# A nanobody against an Azospirillum lipocalin-like protein

A threonine set between a serine and a phenylalanine, in a loop flanked by prolines, marked the site studied here. The target was a lipocalin-like domain-containing protein from Azospirillum, possibly one domain of it, and the binder was a nanobody. Computation, not experiment, supplied every structure and every verdict on whether a change strengthened, weakened or maintained binding.

Target sequence: MDDGIGQQDLIGNWVHVSEEDTAEGKVYRPSTFPLPSKGGRGGPAREEIRLMPDNTVEVRTIGPADPERTSRGRWRLEGGDRLAISFTEDPPETVSFQILSVQPDRLVLKK

Starting nanobody: EVQLVESGGGVVQPGGSLRLSCVASRIDFSLTPFAWYRQTPGNQRDWLATIFPSGRTFYADSVKGRFTVSRDNAKNTVYLQMNSLRPEDTALYYCRDGLYNYWGQGTLVTVSS

The two are predicted to dock like this:
């Protein structure tokens, strides 16, 4: 049994489910998983992180003037437990997140 | 672009069985999760099942124990085995990839006597 995080564990389209967040982590679910549909007008738009097999990444967020913004770059697994994303926007930016856990149906990134 | 093609729908009596297929192309199939949904007119698509590259599966309560999702990486195909079919299972059935979120065109299942 593997007890470490591998690159293939991260491949997928991950949707932020803020209803499941903990004090320590942001919780993401696969886009093919049922998401909380808290009904009501104005339900939150959701951050999505798409980690592709060719190590490209798309991050979709809410923009105030545009309901949807996609940022693009490359991703890598560093140190066995960190997700690093190097955005290609101007200016270029690199961000890194500690992975608290990853399962096929649930990804948790440290806040 | 990703292409998903469902097949295997048809007319079946209550209590009967059908197996649906979803053939995927232009995607890294062995690294991609897939899901099945169904839709009746005027309603949103209902999630039924997801299968992950590891083979791990998840099911909606309404189909658990009656439907089985499986995958064959050699054929780039996802299956939905549907047993003990009921009239309320009548719907258009779709597969969806969990990487790029494409949908197939759907295959119709009608359960009637």
């Amino acid at each position: 049994m593997d007890d470490g995080i591998g690159q293939q564990d991260l491949i997928g389209n991950w949707v932020h489910v803020s209803e499941e967040d903990t004090a320590e982590g942001k919780v993401y679910r696969p886009s093919t998983f049922p998401l909380p549909s808290k009904g009501g007008r104005g339900g939150p738009a959701r951050e999505e992180i798409r980690l592709m097999p060719d190590n490209t990444v798309e991050v979709r967020t809410i923009g105030p003037a545009d309901p949807e913004r996609t940022s693009r770059g490359r991703w890598r697994l560093e140190g066995g437990d960190r997700l690093a994303i190097s955005f290609t926007e101007d200016p270029p930016e690199t961000v890194s997140f500690q992975i608290l856990s990853v399962q096929p149906d649930r990804l948790v990134l440290k806040k | 672009e990703v292409q998903l093609v469902e097949s295997g729908g048809g007319v079946v009596q209550p209590g009967g069985s059908l197996r649906l297929s979803c053939v995927a192309s232009r995607i890294d199939f062995s690294l991609t999760p897939f899901a099945w949904y169904r839709q009746t007119p005027g309603n949103q698509r209902d999630w039924l099942a997801t299968i992950f590259p590891s083979g791990r599966t998840f099911y909606a309560d309404s189909v658990k124990g009656r439907f089985t999702v499986s995958r064959d990486n050699a054929k780039n195909t996802v299956y939905l085995q549907m047993n003990s079919l009921r009239p309320e299972d009548t719907a258009l059935y779709y597969c969806r990839d969990g990487l790029y979120n494409y949908w197939g065109q759907g295959t119709l299942v009608t359960v009637s006597s």

Residues are numbered sequentially along each chain, not by an antibody scheme. The threonine was target Thr32, whose backbone formed hydrogen bonds with the nanobody's Trp47 and Thr50. Among the nanobody's binding loops, CDR1 lay against target Gln8, Thr32 and Pro53. CDR2 also met target Pro30, Phe33, Pro104 and Asp105, while CDR3 reached strands bearing target Asn13, Arg50 and Met52.

All substitutions were in the nanobody. Each variant was built on, and compared with, the best design up to that point, called the working design.

## 1. Ser54 to Thr and Gly98 to Asn

The variant with Ser54 to Thr and Gly98 to Asn was predicted to bind far less avidly than the working design. Ser54 in CDR2 had only grazed target Pro104, whereas Gly98 in CDR3 had made a backbone-to-backbone hydrogen bond with target Asn13. The variant could not be placed reliably on the target. Such close backbone pairing may leave no room for a side chain.

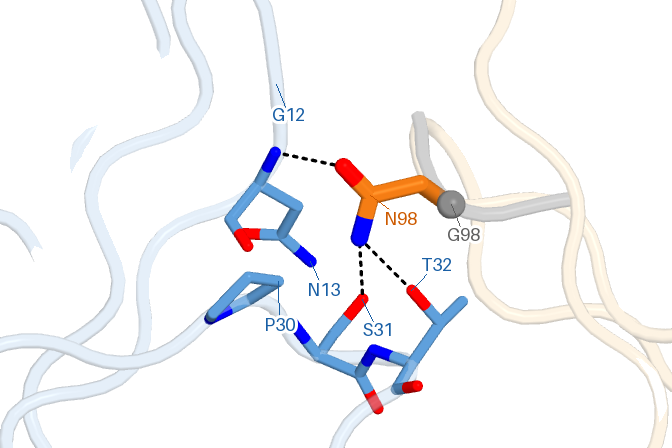
Gly98 to Asn near target Asn13 and Pro30 to Thr32, with the old residue gray, the new one orange and the target's residues blue. The close-ups each come from a single predicted structure, whose polar contacts are dashed; the text follows the consensus of the predictions, so the two can differ.

## 2. Phe52 to Ile and Phe58 to Gly

Relative to the working design, Phe52 to Ile with Phe58 to Gly was predicted to bind worse. In CDR2, Phe52 had rested against target Pro30, Pro104 and Asp105, and Phe58 against target Phe33 and Asp105. Ile52 kept only Pro104, and Gly58 made no lasting contact. The nanobody's Leu31 gained target Ile11, but this apparently did not replace the broad packing surface of the aromatic rings.

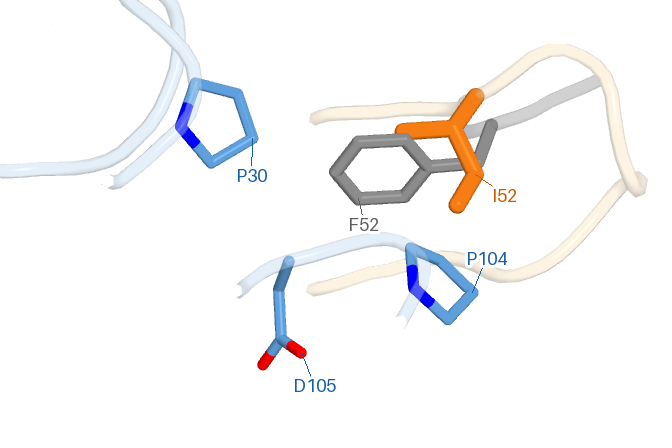
Phe52 to Ile beside target Pro30, Pro104 and Asp105.

## 3. Leu31 to Ile and Leu99 to Phe

There was reason to expect that Leu31 to Ile with Leu99 to Phe made binding much weaker. Leu31 in CDR1 had leaned on target Gln8 and Pro53. Leu99 in CDR3 had covered target Gly12 and Pro53, its backbone hydrogen-bonding to target Arg50. No dependable complex emerged. Both replacements remained hydrophobic, so the difficulty may have been shape: earlier branching in isoleucine, or extra bulk in phenylalanine.

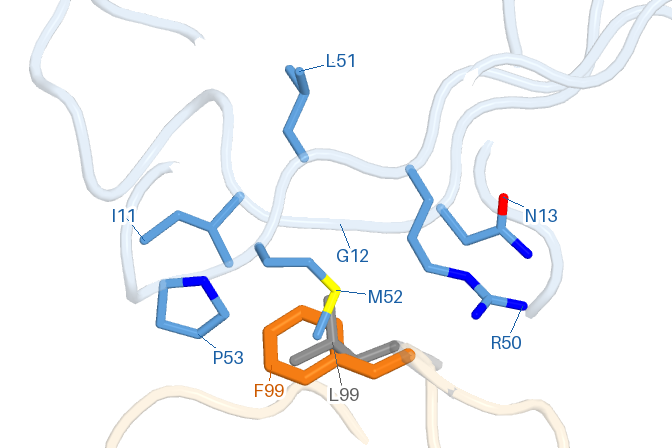
Leu99 to Phe among target Ile11 to Asn13 and Arg50 to Pro53.

## 4. Phe58 to Met and Gly98 to Thr

With Phe58 to Met and Gly98 to Thr in place, the target was expected to be engaged far worse than by the working design. The nanobody's position became uncertain, so neither the old packing of Phe58 on target Phe33 nor the bond from Gly98 to target Asn13 could be confirmed. Methionine lacks a flat ring, and branched threonine may have crowded the backbone pairing.

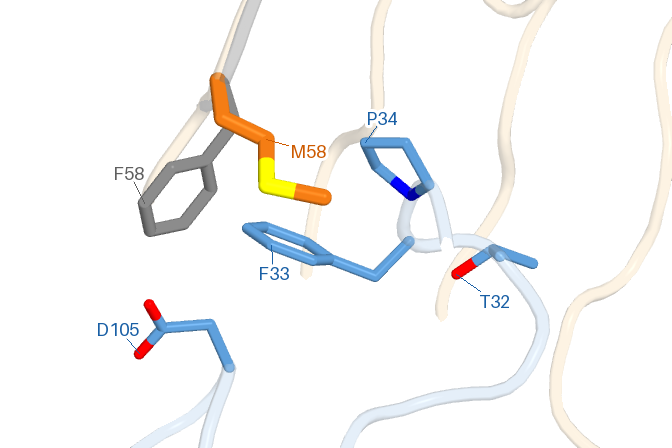
Phe58 to Met near target Phe33 and Asp105, with the variant overlaid on the working design's pose.

## 5. Asp97 to Trp and Tyr100 to Pro

The variant carrying Asp97 to Trp and Tyr100 to Pro was predicted to bind much less avidly than the working design. Asp97 had just brushed target Thr32, and Tyr100 had lain against target Met52. No trustworthy arrangement was found. Tryptophan adds bulk and proline restricts the backbone, so either could have distorted this short CDR3.

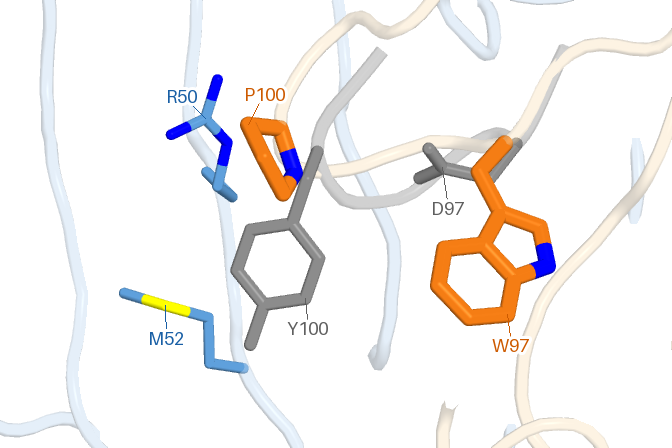
Tyr100 to Pro and Asp97 to Trp, overlaid on the working design's pose, with target Arg50 and Met52.

## 6. Phe52 to Met and Asp97 to Gly

Phe52 to Met with Asp97 to Gly was computed to bind far worse than the working design. The binding mode was left unresolved. Flexible methionine may have substituted poorly for a ring lying between target Pro30 and Pro104. Asp97 had scarcely met the target, so contacts say little about its part, although glycine could have loosened CDR3.

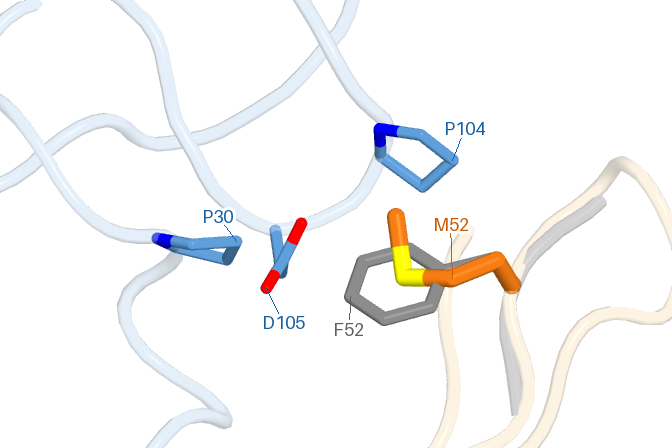
Phe52 to Met, overlaid on the working design's pose, near target Pro30, Pro104 and Asp105.

## 7. Asp28 to Asn and Gly98 to Tyr

Asp28 to Asn together with Gly98 to Tyr was expected to weaken binding greatly. Asp28 in CDR1 had touched target Pro53, and asparagine preserved its size while removing its charge. Tyrosine put a large ring where the nanobody's backbone had met target Asn13, and again no credible complex formed. Each Gly98 replacement had now fared badly, suggesting a need for glycine, though none was tested alone.

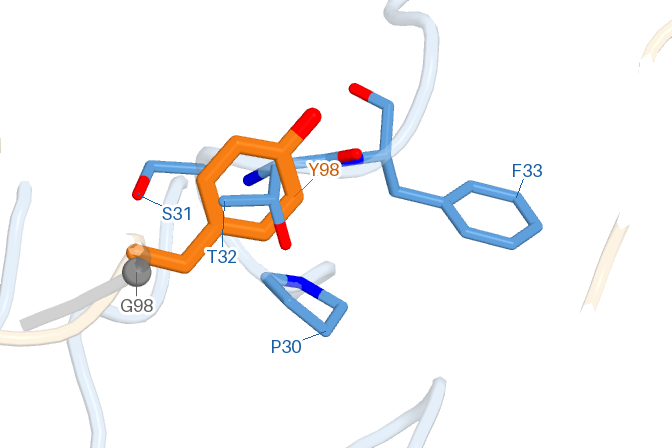
Gly98 to Tyr, overlaid on the working design's pose, beside target Pro30 to Phe33.

## 8. Pro53 to Arg and Asn101 to Asp

With Pro53 to Arg and Asn101 to Asp in place, the target was predicted to be engaged far better than by the working design. The nanobody's Pro53, in CDR2, had made no persistent contact. Arg53 reached a target helix, lying along Gln8, hydrogen-bonding to its backbone and forming a salt bridge with Asp9.

In CDR3, Asn101 had hydrogen-bonded to target Ser31. Asp101 kept that bond, added one to target Asn13 and formed a salt bridge with target Arg50, despite the like charge of target Glu48 nearby. The nanobody's Phe52 also gained target Phe33, and its Arg96 bonded to the backbone of target Ser31. Complementary charges plausibly explained the gain, though the substitutions' shares could not be separated. This variant became the working design.

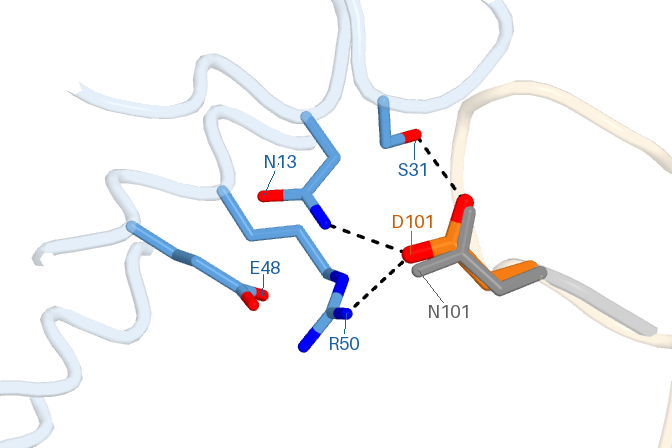
Asn101 to Asp among target Asn13, Ser31, Glu48 and Arg50.

## 9. Pro33 to Glu and Phe52 to Asp

The variant with Pro33 to Glu and Phe52 to Asp was expected to bind less avidly than the working design. Glu33 in CDR1 hydrogen-bonded to target Thr32, which proline had hardly reached. Asp52, however, held only target Pro104, giving up Pro30, Phe33 and Asp105. Among other shifts, Arg53 gained a bond to the backbone of target Ile11 but lost its salt bridge with target Asp9. A small acid probably suited this largely nonpolar patch poorly.

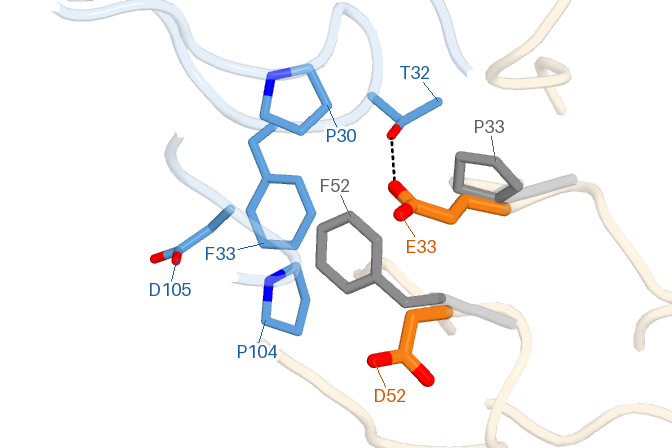
Phe52 to Asp and Pro33 to Glu, with target Pro30, Thr32, Phe33, Pro104 and Asp105.

## 10. Phe58 to Ile and Asp101 to Pro

Relative to the working design, Phe58 to Ile with Asp101 to Pro was predicted to bind much worse. Ile58 retained target Phe33 but not Asp105. Pro101, lacking a charged or hydrogen-bonding side chain, lost the bonds to target Asn13 and Ser31 and merely skimmed target Arg50. The effects seemed to spread, since Phe52 left target Pro30 and Phe33, and Arg53 lost its bond to the backbone of target Gln8.

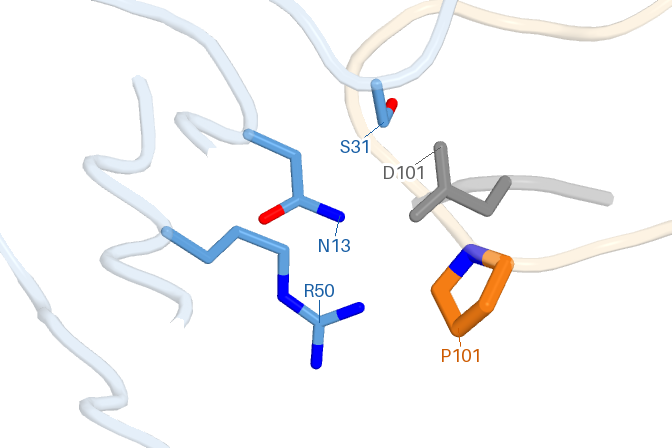
Asp101 to Pro beside target Asn13, Ser31 and Arg50.

## 11. Thr50 to Asn and Ser54 to Thr

There was reason to expect that Thr50 to Asn with Ser54 to Thr made binding stronger. Thr50 in CDR2 had bonded to the backbone of target Thr32. Asn50, with its longer amide side chain, hydrogen-bonded to Thr32 and also lay against target Phe33. The nanobody's framework Tyr37 took over from Trp47 in bonding to the Thr32 backbone, Arg53 added a bond to target Gln8, and Arg56 met target Pro104.

Thr54, like serine, only grazed target Pro104, so Asn50 seemed the likelier contributor. Threonine's acceptability here also pointed to Gly98 to Asn as the trouble in variant 1. Both substitutions were carried into the working design.

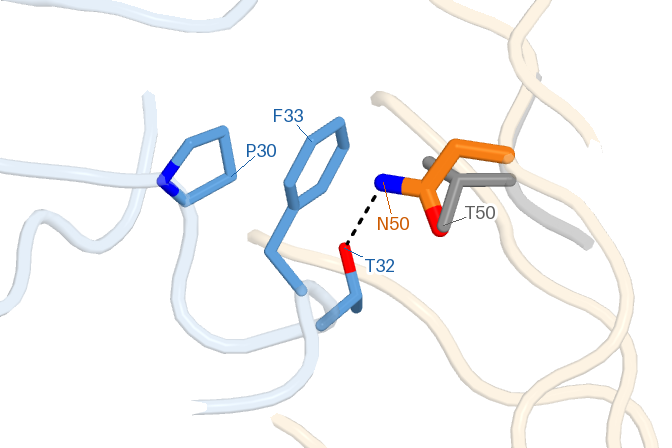
Thr50 to Asn beside target Pro30, Thr32 and Phe33.

## 12. Ala35 to Thr and Phe52 to Val

With Ala35 to Thr and Phe52 to Val in place, predicted engagement of the target was far worse than for the working design. Ala35 in CDR1 had sat against target Thr32, and Phe52 had spanned target Pro30, Phe33, Pro104 and Asp105. The variant had no reliable placement. Threonine may have crowded the first spot while valine underfilled the second.

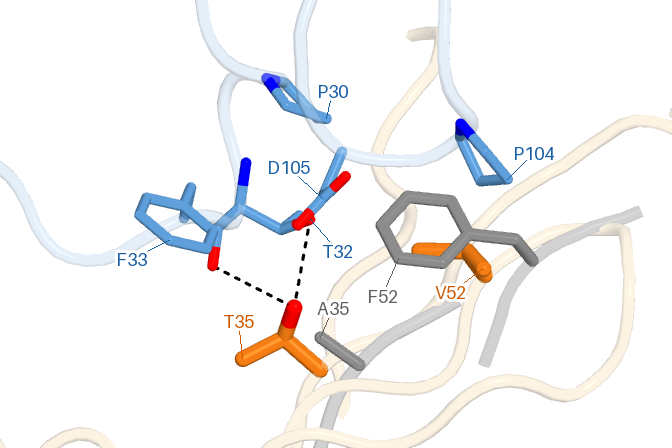
Phe52 to Val and Ala35 to Thr, with target Pro30, Thr32, Phe33, Pro104 and Asp105.

## 13. Phe52 to Tyr and Tyr100 to Asp

The variant with Phe52 to Tyr and Tyr100 to Asp was predicted to bind far less avidly than the working design. No convincing complex was obtained. Tyr52 kept the ring but added a hydroxyl that might not have fitted, while Asp100 replaced the ring lying against target Met52 with a charge. Either could have been responsible.

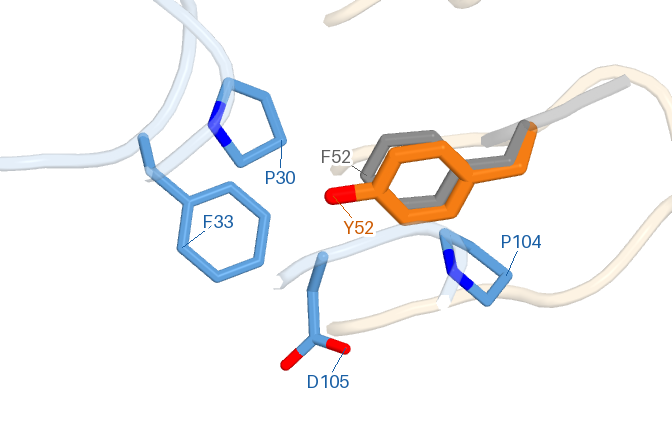
Phe52 to Tyr, overlaid on the working design's pose, near target Pro30, Phe33, Pro104 and Asp105.

## 14. Asn50 to Thr and Asp101 to Ala

Asn50 to Thr with Asp101 to Ala was computed to bind far worse than the working design. The reversion restored the bonds from Thr50 and Trp47 to the backbone of target Thr32, but gave up position 50's contact with target Phe33. Ala101 only brushed target Asn13 and Ser31, with no salt bridge to target Arg50. Arg53 also lost its bond to the target Gln8 backbone, and Arg96 its packing against target Thr32.

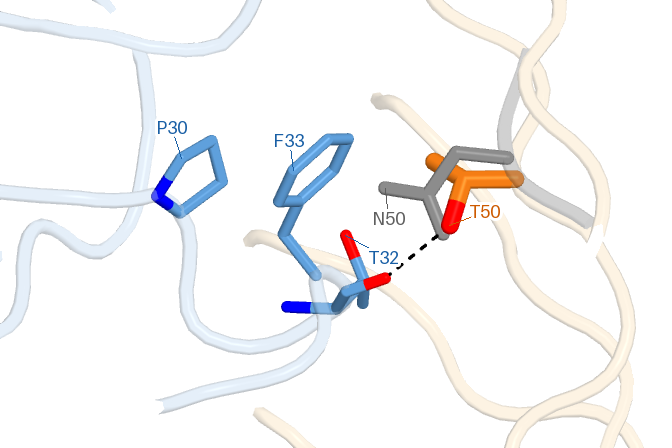
Asn50 to Thr beside target Pro30, Thr32 and Phe33.

## 15. Thr54 to Gly and Asp101 to Ala

There was reason to expect that Thr54 to Gly with Asp101 to Ala made binding much weaker. Neither new residue stayed in touch with the target, and Arg96 lost its hold on target Ser31 and Thr32. Thr54 had contributed little contact, and Asn50 was retained this time, so the loss of Asp101's salt bridge and hydrogen bonds was the likeliest cause.

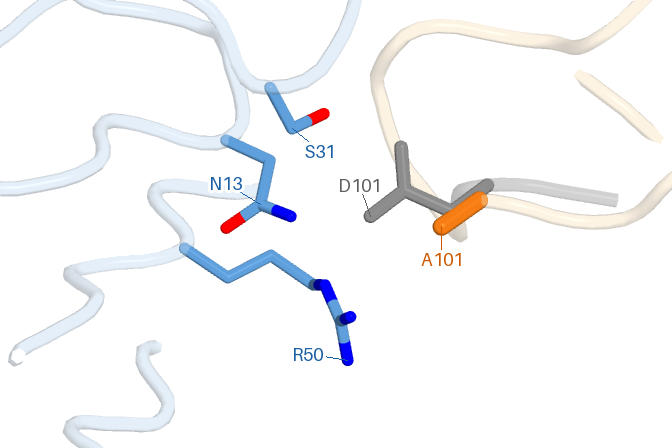
Asp101 to Ala beside target Asn13, Ser31 and Arg50.

## 16. Leu99 to Phe and Asp101 to Tyr

With Leu99 to Phe and Asp101 to Tyr in place, the target was expected to be engaged much worse than by the working design. Leu99 had by now nestled among target Ile11, Gly12, Met52 and Pro53. As in variant 3, a design with Phe99 could not be positioned with confidence. The ring may have been too large, and Tyr101 also removed the charge paired with target Arg50.

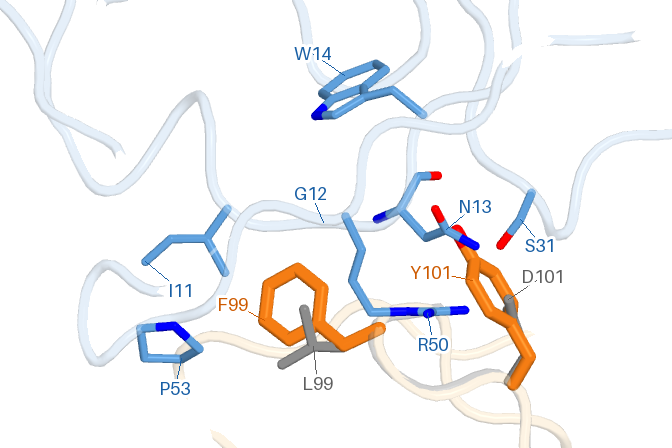
Leu99 to Phe and Asp101 to Tyr, overlaid on the working design's pose, near target Ile11 to Trp14, Ser31, Arg50 and Pro53.

## 17. Ala35 to Lys and Arg96 to Leu

The variant with Ala35 to Lys and Arg96 to Leu was predicted to bind far less avidly than the working design. Both original residues had pressed against target Thr32, and Arg96 in CDR3 had bonded to the backbone of target Ser31. The complex was left undefined. Lysine may have overfilled alanine's space, and leucine's side chain cannot donate a hydrogen bond.

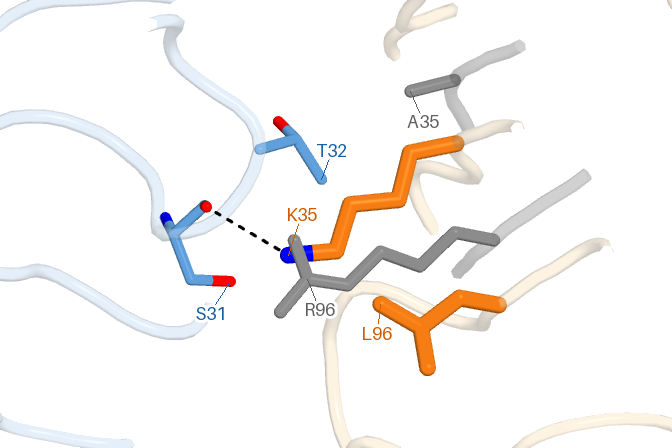
Ala35 to Lys and Arg96 to Leu beside target Ser31 and Thr32.

## What this target wants from a binder

The best design was variant 11, which combined Thr50 to Asn, Pro53 to Arg, Ser54 to Thr and Asn101 to Asp. Its interface was modelled with confidence, and it was predicted to bind far better than the starting nanobody.

Final nanobody: EVQLVESGGGVVQPGGSLRLSCVASRIDFSLTPFAWYRQTPGNQRDWLANIFRTGRTFYADSVKGRFTVSRDNAKNTVYLQMNSLRPEDTALYYCRDGLYDYWGQGTLVTVSS

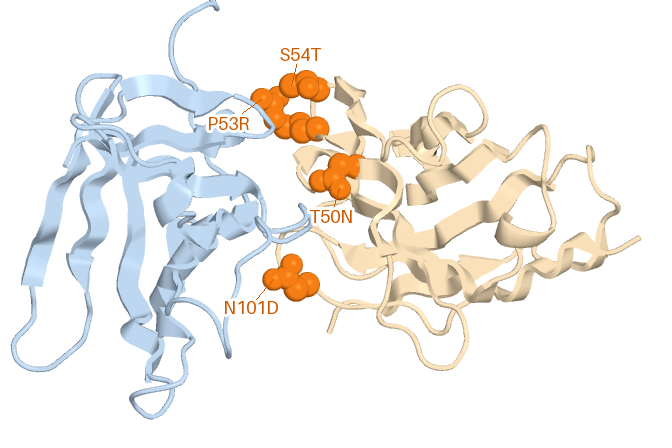
The final complex, with the target pale blue, the nanobody pale orange and the side chains that differ from the start as orange spheres.

The predictions favored matched charges: the binder's Arg53 against target Gln8 and Asp9, and its Asp101 against target Arg50, Asn13 and Ser31. Around target Ser31 and Thr32, they favored hydrogen bonds from the binder's Asn50, Tyr37 and Arg96, beside a small Ala35. For packing, they favored Phe52 and Phe58 over the patch formed by target Pro30, Phe33, Pro104 and Asp105, Leu99 among target Ile11, Gly12, Met52 and Pro53, and Tyr100 against target Met52. Gly98 appeared to let the binder's backbone pair with target Asn13.

The predictions argued against a side chain at binder position 98, extra bulk at 35 or 99, replacing the rings at 52, 58 or 100, and removing the acid at 101. Because substitutions always came in pairs, these preferences remain inferences, best supported where a position gave the same result with different partners.